Designing an antibody against a CPCC family cysteine-rich protein

A histidine on a short helix, with leucines and prolines close by, marks the site on this target, a CPCC family cysteine-rich protein from Burkholderiaceae.

Target sequence: MDLELDCQCDCCDYLTLSKKGDSQLCPVCFWEDDPACSFTKADARSEANHGLTLREARESFCRIGASCDDMLAHVLPPHARTHFRRVSRAE

Starting antibody Fv: VH: EVQLVESGGGVVQPGRSLRLSCAASGFDLKKSIMHWVRQAPGKGLEWVAVIRLFRDVKYYADSVKGRFTISRDNSKSTLYLQMNNLRAEDTAVYYCARLLFGGSPETSPNEDGGVYWGQGTLVTVSS VL: QSVLTQPPSVSAAPGQKVTISCSGSSSKMGIYIISWYQQLPGTAPKLLIYDNSERPSGIPDRFSGSKSGTSATLGITGLQTGDEADYYCGTAGFGGRSWVFGGGTKLTVL

All structures and outcomes here are computed, not measured in an assay. Binder residues are marked HC (heavy chain) or LC (light chain) and numbered sequentially along each chain; unmarked residues are the target's. Each mutant is made from and compared with the working design, the best so far.

HC phenylalanine 54 to tyrosine, LC tyrosine 32 to leucine and LC phenylalanine 94 to leucine: keep or toss?

Prediction: Keep; binding improves. HC Tyr54 retains the ring's contacts with His50, Asp70 and Met71 and adds a hydrogen bond to Asp70. LC Leu32 meets His83 and Phe84, where tyrosine had no steady partner. LC Leu94 holds Leu5 but gives up Leu3. No swap can be credited alone, and all three enter the working design.

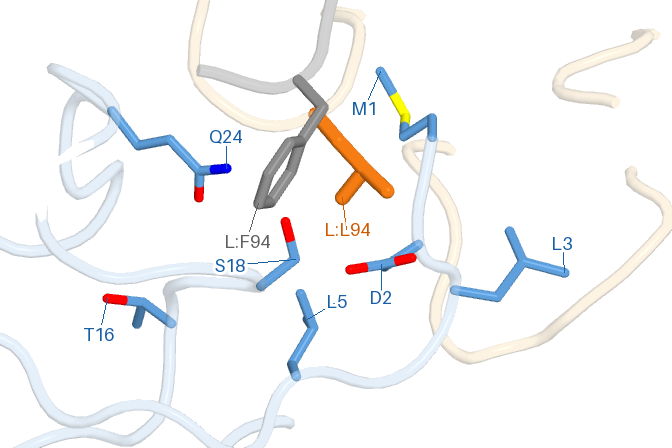
LC phenylalanine 94 to leucine near Leu3 and Leu5, with the old side chain gray, the new one orange and target residues blue. These views use one predicted model apiece and draw its polar contacts as dashes; only those that persist from model to model count as bonds in the text.

Does the mutant with HC isoleucine 33 to arginine, HC tyrosine 59 to lysine and HC arginine 98 to leucine bind more tightly?

Prediction: No; binding is weaker. HC Ile33 lay against Phe30 and His74, whereas arginine only grazes Phe30, so a charge may suit this ring-lined spot poorly. The other two positions had little contact to lose.

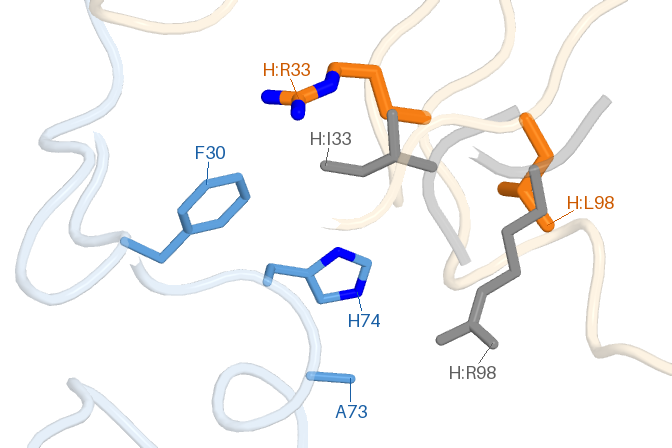
HC isoleucine 33 to arginine and HC arginine 98 to leucine, with Phe30, Ala73 and His74.

What is the expected outcome of HC serine 32 to threonine with HC leucine 53 to valine?

Prediction: Probably much diminished binding, with no reliable pose. HC Ser32 skimmed His74 and HC Leu53 rested on Met71. Valine may be too short for that reach, though either swap could be responsible.

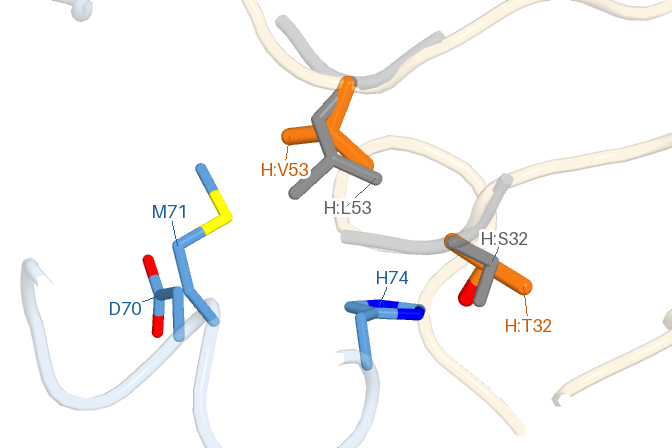
HC leucine 53 to valine and HC serine 32 to threonine, laid onto the earlier pose beside Asp70, Met71 and His74.

Do HC tyrosine 54 to phenylalanine and LC isoleucine 33 to valine hurt or help?

Prediction: They help, and both are carried forward. HC Phe54 loses the hydrogen bond to Asp70 but keeps the ring contacts. LC Val33 trades Leu76 and Ala80 for Pro77. Meanwhile HC Leu100 gains Ala73 and His74, and HC Ser104 gains Pro77, suggesting that the third HC loop settles closer.

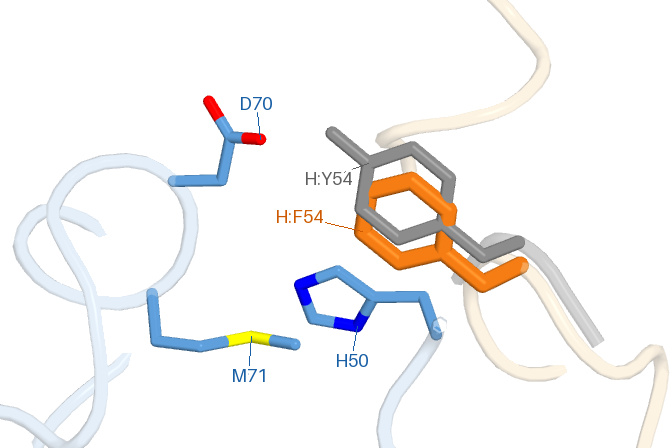
HC tyrosine 54 to phenylalanine among His50, Asp70 and Met71.

HC leucine 100 to isoleucine and HC threonine 107 to valine: keep or toss?

Prediction: Toss; binding worsens. HC Ile100 keeps Ala73 but loses His74, and HC Val107 leaves Val75, only brushing Leu72. HC Phe101 slips off Pro27 and Phe30, and the backbone hydrogen bond between HC Gly102 and His74 disappears. Even conservative swaps seem able to unseat this loop.

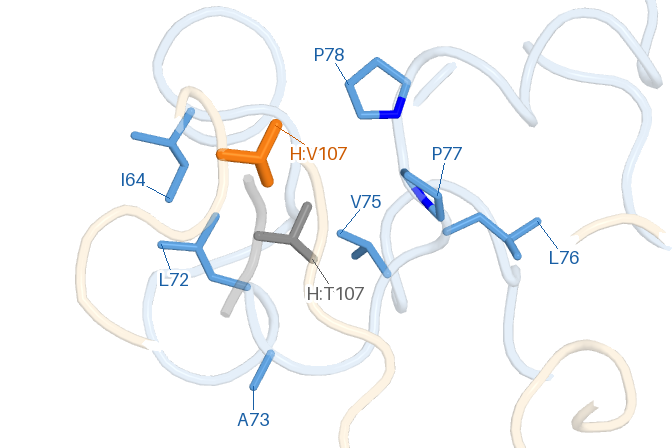
HC threonine 107 to valine near Leu72, Val75 and Pro77.

Do HC phenylalanine 101 to tyrosine and HC glutamate 106 to leucine tighten binding?

Prediction: No; binding is far weaker. HC Phe101 nestled among Pro27, Phe30, His74 and Leu76. Tyrosine keeps only Phe30 and His74, perhaps because its hydroxyl fits this largely nonpolar pocket badly. HC Leu106 loses the glutamate's contact with Pro78, and the whole pose shifts.

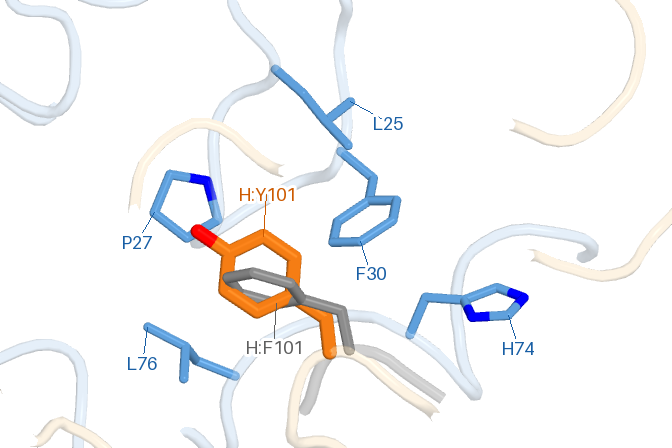
HC phenylalanine 101 to tyrosine with Pro27, Phe30, His74 and Leu76.

What should be expected from HC leucine 100 to arginine, LC glycine 95 to leucine and LC arginine 97 to proline?

Prediction: Probably much diminished binding, and the model cannot place the antibody with confidence. Proline cannot form the salt bridge LC Arg97 made with Asp22. The other swaps add bulk where HC Leu100 met Ala73 and His74 and where LC Gly95 skirted Leu25. Any could contribute.

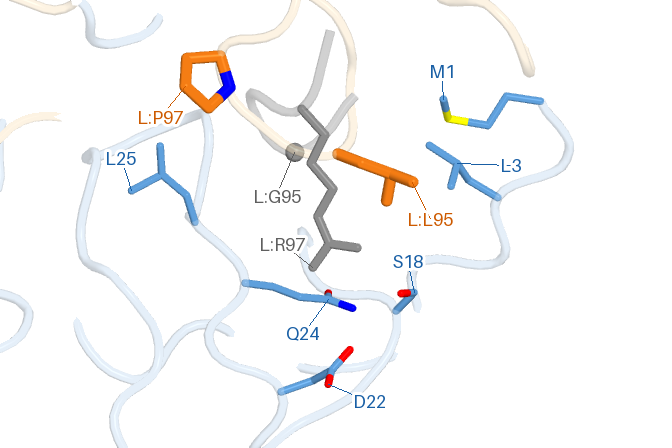
LC glycine 95 to leucine and LC arginine 97 to proline near Asp22, Gln24 and Leu25.

Do HC phenylalanine 101 to arginine, HC threonine 107 to valine and LC isoleucine 31 to arginine hurt or help?

Prediction: They hurt greatly. Of the phenylalanine's partners, HC Arg101 keeps only Leu76. HC Val107 moves from Val75 to Leu72, and HC Gly102 loses its bond to His74. LC Arg31 stays against His83 and Phe84 and adds salt bridges to Asp2 and Asp6, which apparently cannot make up for those losses.

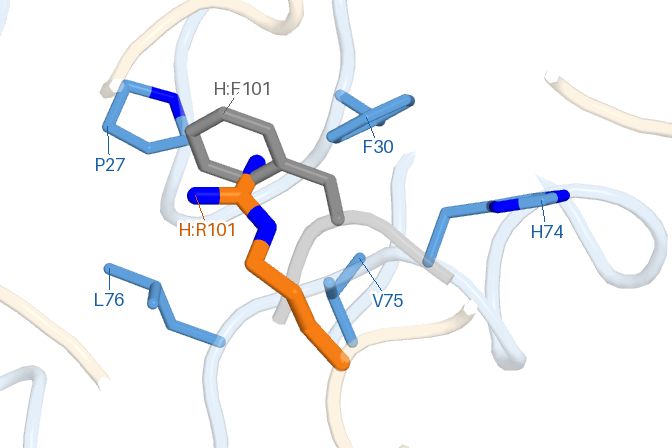
HC phenylalanine 101 to arginine near Pro27, Phe30, His74 and Leu76, with the old binder laid onto the new pose.

HC isoleucine 33 to valine and LC serine 26 to asparagine: keep or toss?

Prediction: Toss; binding worsens sharply. HC Val33, one carbon smaller, keeps Phe30 but loses His74, as do HC Leu100 and HC Gly102. LC position 26 has no steady contact before or after, making the valine the likelier cause.

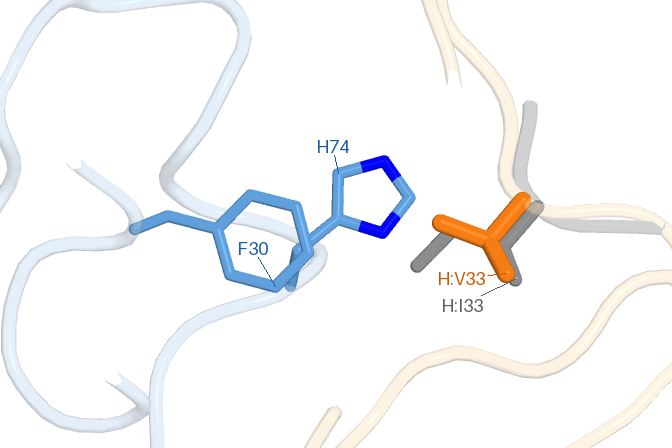
HC isoleucine 33 to valine beside Phe30 and His74.

Does the mutant with HC leucine 53 to tyrosine, HC phenylalanine 54 to asparagine and HC glycine 102 to tyrosine bind more tightly?

Prediction: No; binding is far weaker. HC Tyr53 adds His50 to Met71. HC Asn54 abandons Asp70 and Met71 for hydrogen bonds to Glu32 and the Ala48 backbone, while HC Arg55 loses its Glu32 salt bridge. HC Tyr102 keeps the His74 bond and takes over Pro27 and Leu76 from HC Phe101. The new contacts seem to displace better ones.

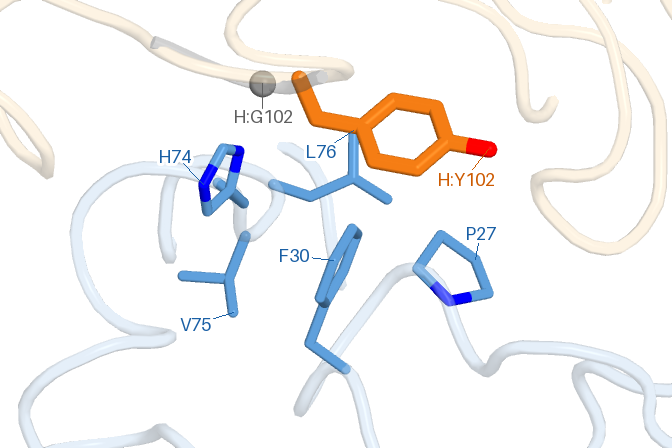
HC glycine 102 to tyrosine with Pro27, Phe30, His74, Val75 and Leu76.

What is the expected outcome of HC isoleucine 33 to valine, HC glycine 102 to asparagine and HC serine 108 to alanine?

Prediction: Probably much diminished binding. HC Val33 has only glancing contact with Phe30 and His74. HC Asn102 exchanges the His74 backbone bond for one to Val75 and touches Pro77, while HC Ala108 lets go of Ala73. A looser hold on His74 is again a plausible cause.

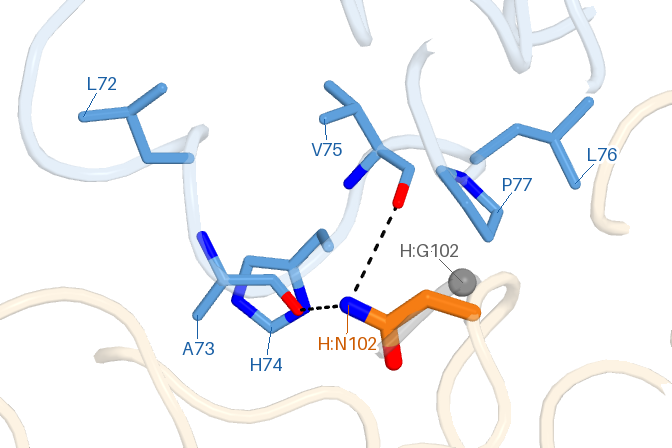
HC glycine 102 to asparagine near His74, Val75 and Pro77.

Do HC lysine 31 to leucine, HC phenylalanine 101 to tryptophan and LC isoleucine 31 to serine hurt or help?

Prediction: They hurt greatly, leaving no dependable pose. Leucine cannot replace the lysine's salt bridge to Asp70, tryptophan may overfill the Phe30 pocket, and serine offers His83 and Phe84 less surface than isoleucine did.

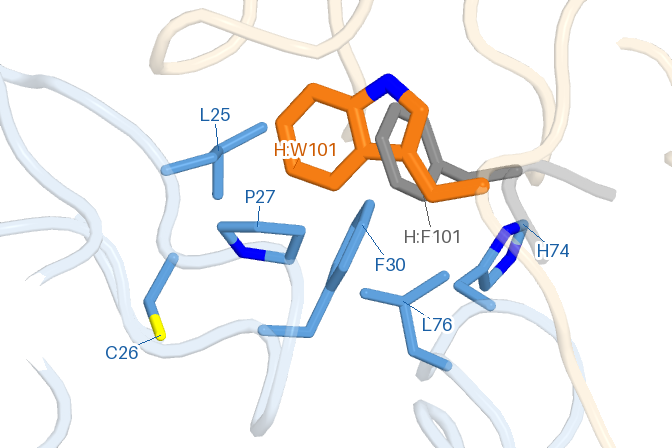
HC phenylalanine 101 to tryptophan with Pro27, Phe30, His74 and Leu76.

HC leucine 53 to glutamate, HC threonine 107 to valine and LC isoleucine 31 to arginine: keep or toss?

Prediction: Toss; binding worsens sharply, and the pose is uncertain. The last two swaps appeared earlier in a mutant that still docked. That casts suspicion on the glutamate, which replaces a nonpolar contact on Met71 with a charge near acidic Asp70.

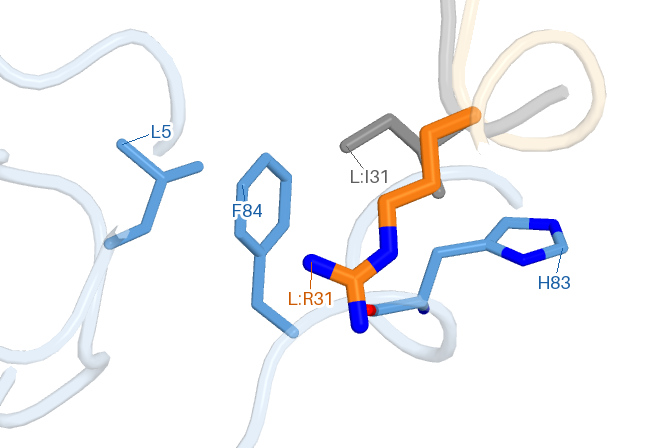
LC isoleucine 31 to arginine, laid onto the earlier pose beside Leu5, His83 and Phe84.

Do HC phenylalanine 54 to tyrosine, HC leucine 100 to asparagine and LC lysine 28 to isoleucine tighten binding?

Prediction: Yes, and this becomes the working design. HC Tyr54 restores the hydrogen bond to Asp70. HC Asn100, shaped much like leucine, keeps Ala73 and His74, and the HC Phe101 backbone gains a hydrogen bond to His74. LC Ile28 loses a faint touch on Leu3, and LC Arg97 loses its bond to the Asp22 backbone. Since improving mutants have gone both ways at HC position 54, the hydroxyl's own worth is unsettled.

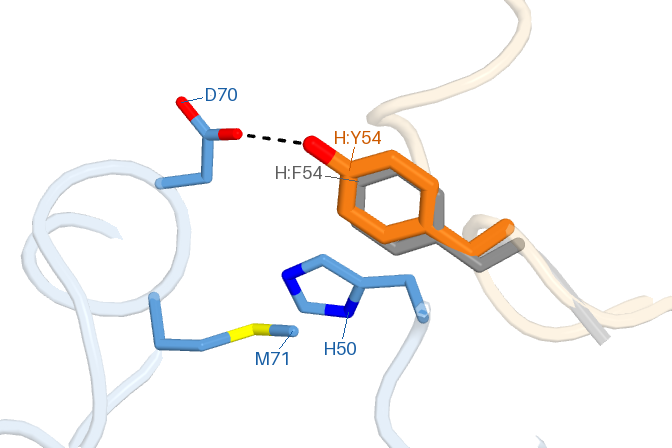
HC phenylalanine 54 to tyrosine among His50, Asp70 and Met71.

What should be expected from HC tyrosine 54 to histidine with HC asparagine 100 to serine?

Prediction: Probably diminished binding. HC His54 still bonds to Asp70, but its smaller ring misses Met71. HC Ser100 loses Ala73, and HC Phe101 loses its backbone bond to His74. Both replacements may be too small.

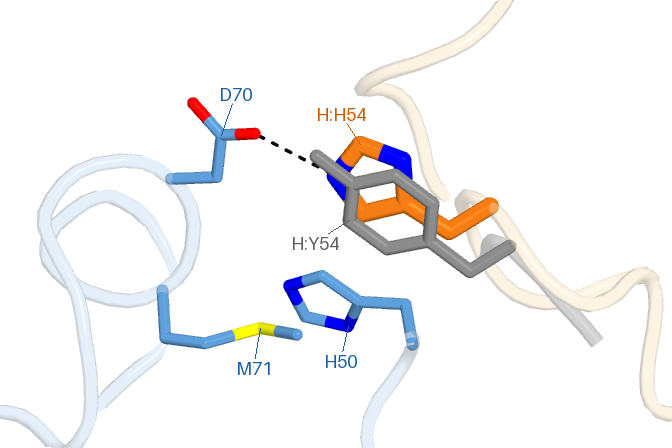
HC tyrosine 54 to histidine with His50, Asp70 and Met71.

Do HC arginine 55 to histidine and LC glycine 95 to isoleucine hurt or help?

Prediction: They hurt greatly, and no convincing pose emerges. HC Arg55 touched Ala48 and formed a salt bridge with Glu32, which the shorter, mostly neutral histidine is unlikely to match. Isoleucine may also crowd Leu25.

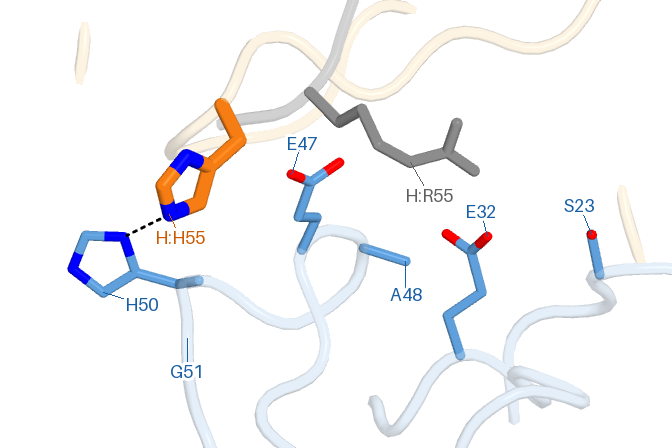
HC arginine 55 to histidine near Glu32, Ala48 and His50.

HC phenylalanine 101 to leucine and HC serine 104 to aspartate: keep or toss?

Prediction: Toss; binding worsens sharply, with no trustworthy pose. Leucine may underfill the Phe30 pocket, and aspartate brings a charge to where serine touched nonpolar Pro77.

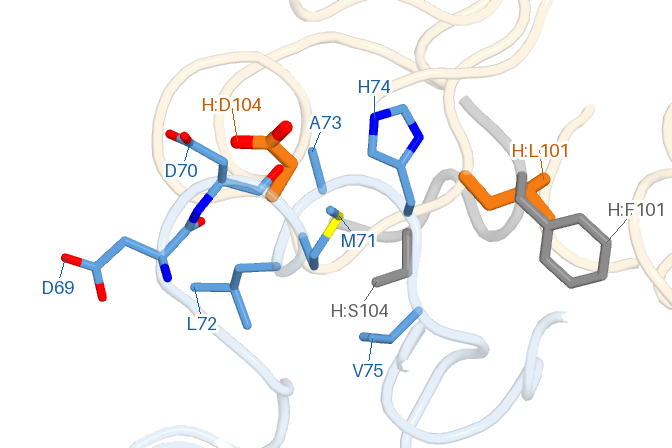
HC phenylalanine 101 to leucine and HC serine 104 to aspartate, laid onto the earlier pose near Ala73, His74 and Val75.

The best design overall carries HC Tyr54 and Asn100 with LC Ile28, Leu32, Val33 and Leu94. It has a confidently modelled interface and is predicted to bind far better than the start.

Final sequence: VH: EVQLVESGGGVVQPGRSLRLSCAASGFDLKKSIMHWVRQAPGKGLEWVAVIRLYRDVKYYADSVKGRFTISRDNSKSTLYLQMNNLRAEDTAVYYCARLNFGGSPETSPNEDGGVYWGQGTLVTVSS VL: QSVLTQPPSVSAAPGQKVTISCSGSSSIMGILVISWYQQLPGTAPKLLIYDNSERPSGIPDRFSGSKSGTSATLGITGLQTGDEADYYCGTAGLGGRSWVFGGGTKLTVL

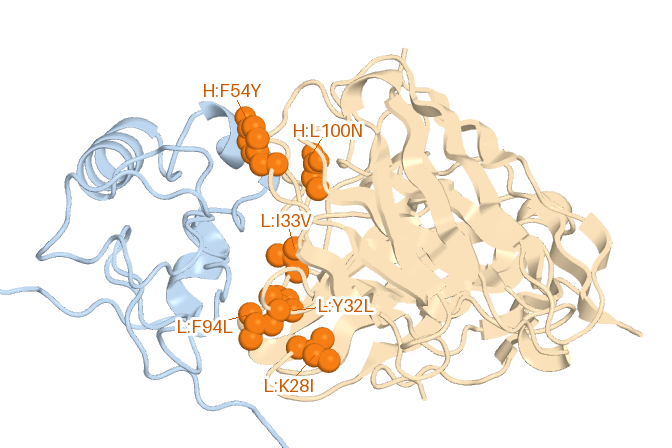
The final complex, target pale blue and binder pale orange, with side chains that differ from the start as orange spheres.

The predictions favor a close fit around His74 and Phe30: isoleucine at HC 33, phenylalanine at HC 101, glycine at HC 102 bonding through its backbone, and asparagine or leucine at HC 100. Met71 appears to want leucine at HC 53 and a phenylalanine or tyrosine ring at HC 54. Positive side chains at HC 31, HC 52, HC 55 and LC 97 pair with Asp70, Glu32 and Asp22, while aliphatic residues at LC 31 to 33 and LC 94 cover His83, Phe84, Leu76, Pro77 and Leu5.

With the caution that swaps were always tried in combination, the predictions argue against shortening HC Ile33 or HC Leu53, replacing HC Phe101, enlarging HC Gly102 or LC Gly95, putting charges on the nonpolar patches, or giving up existing salt bridges.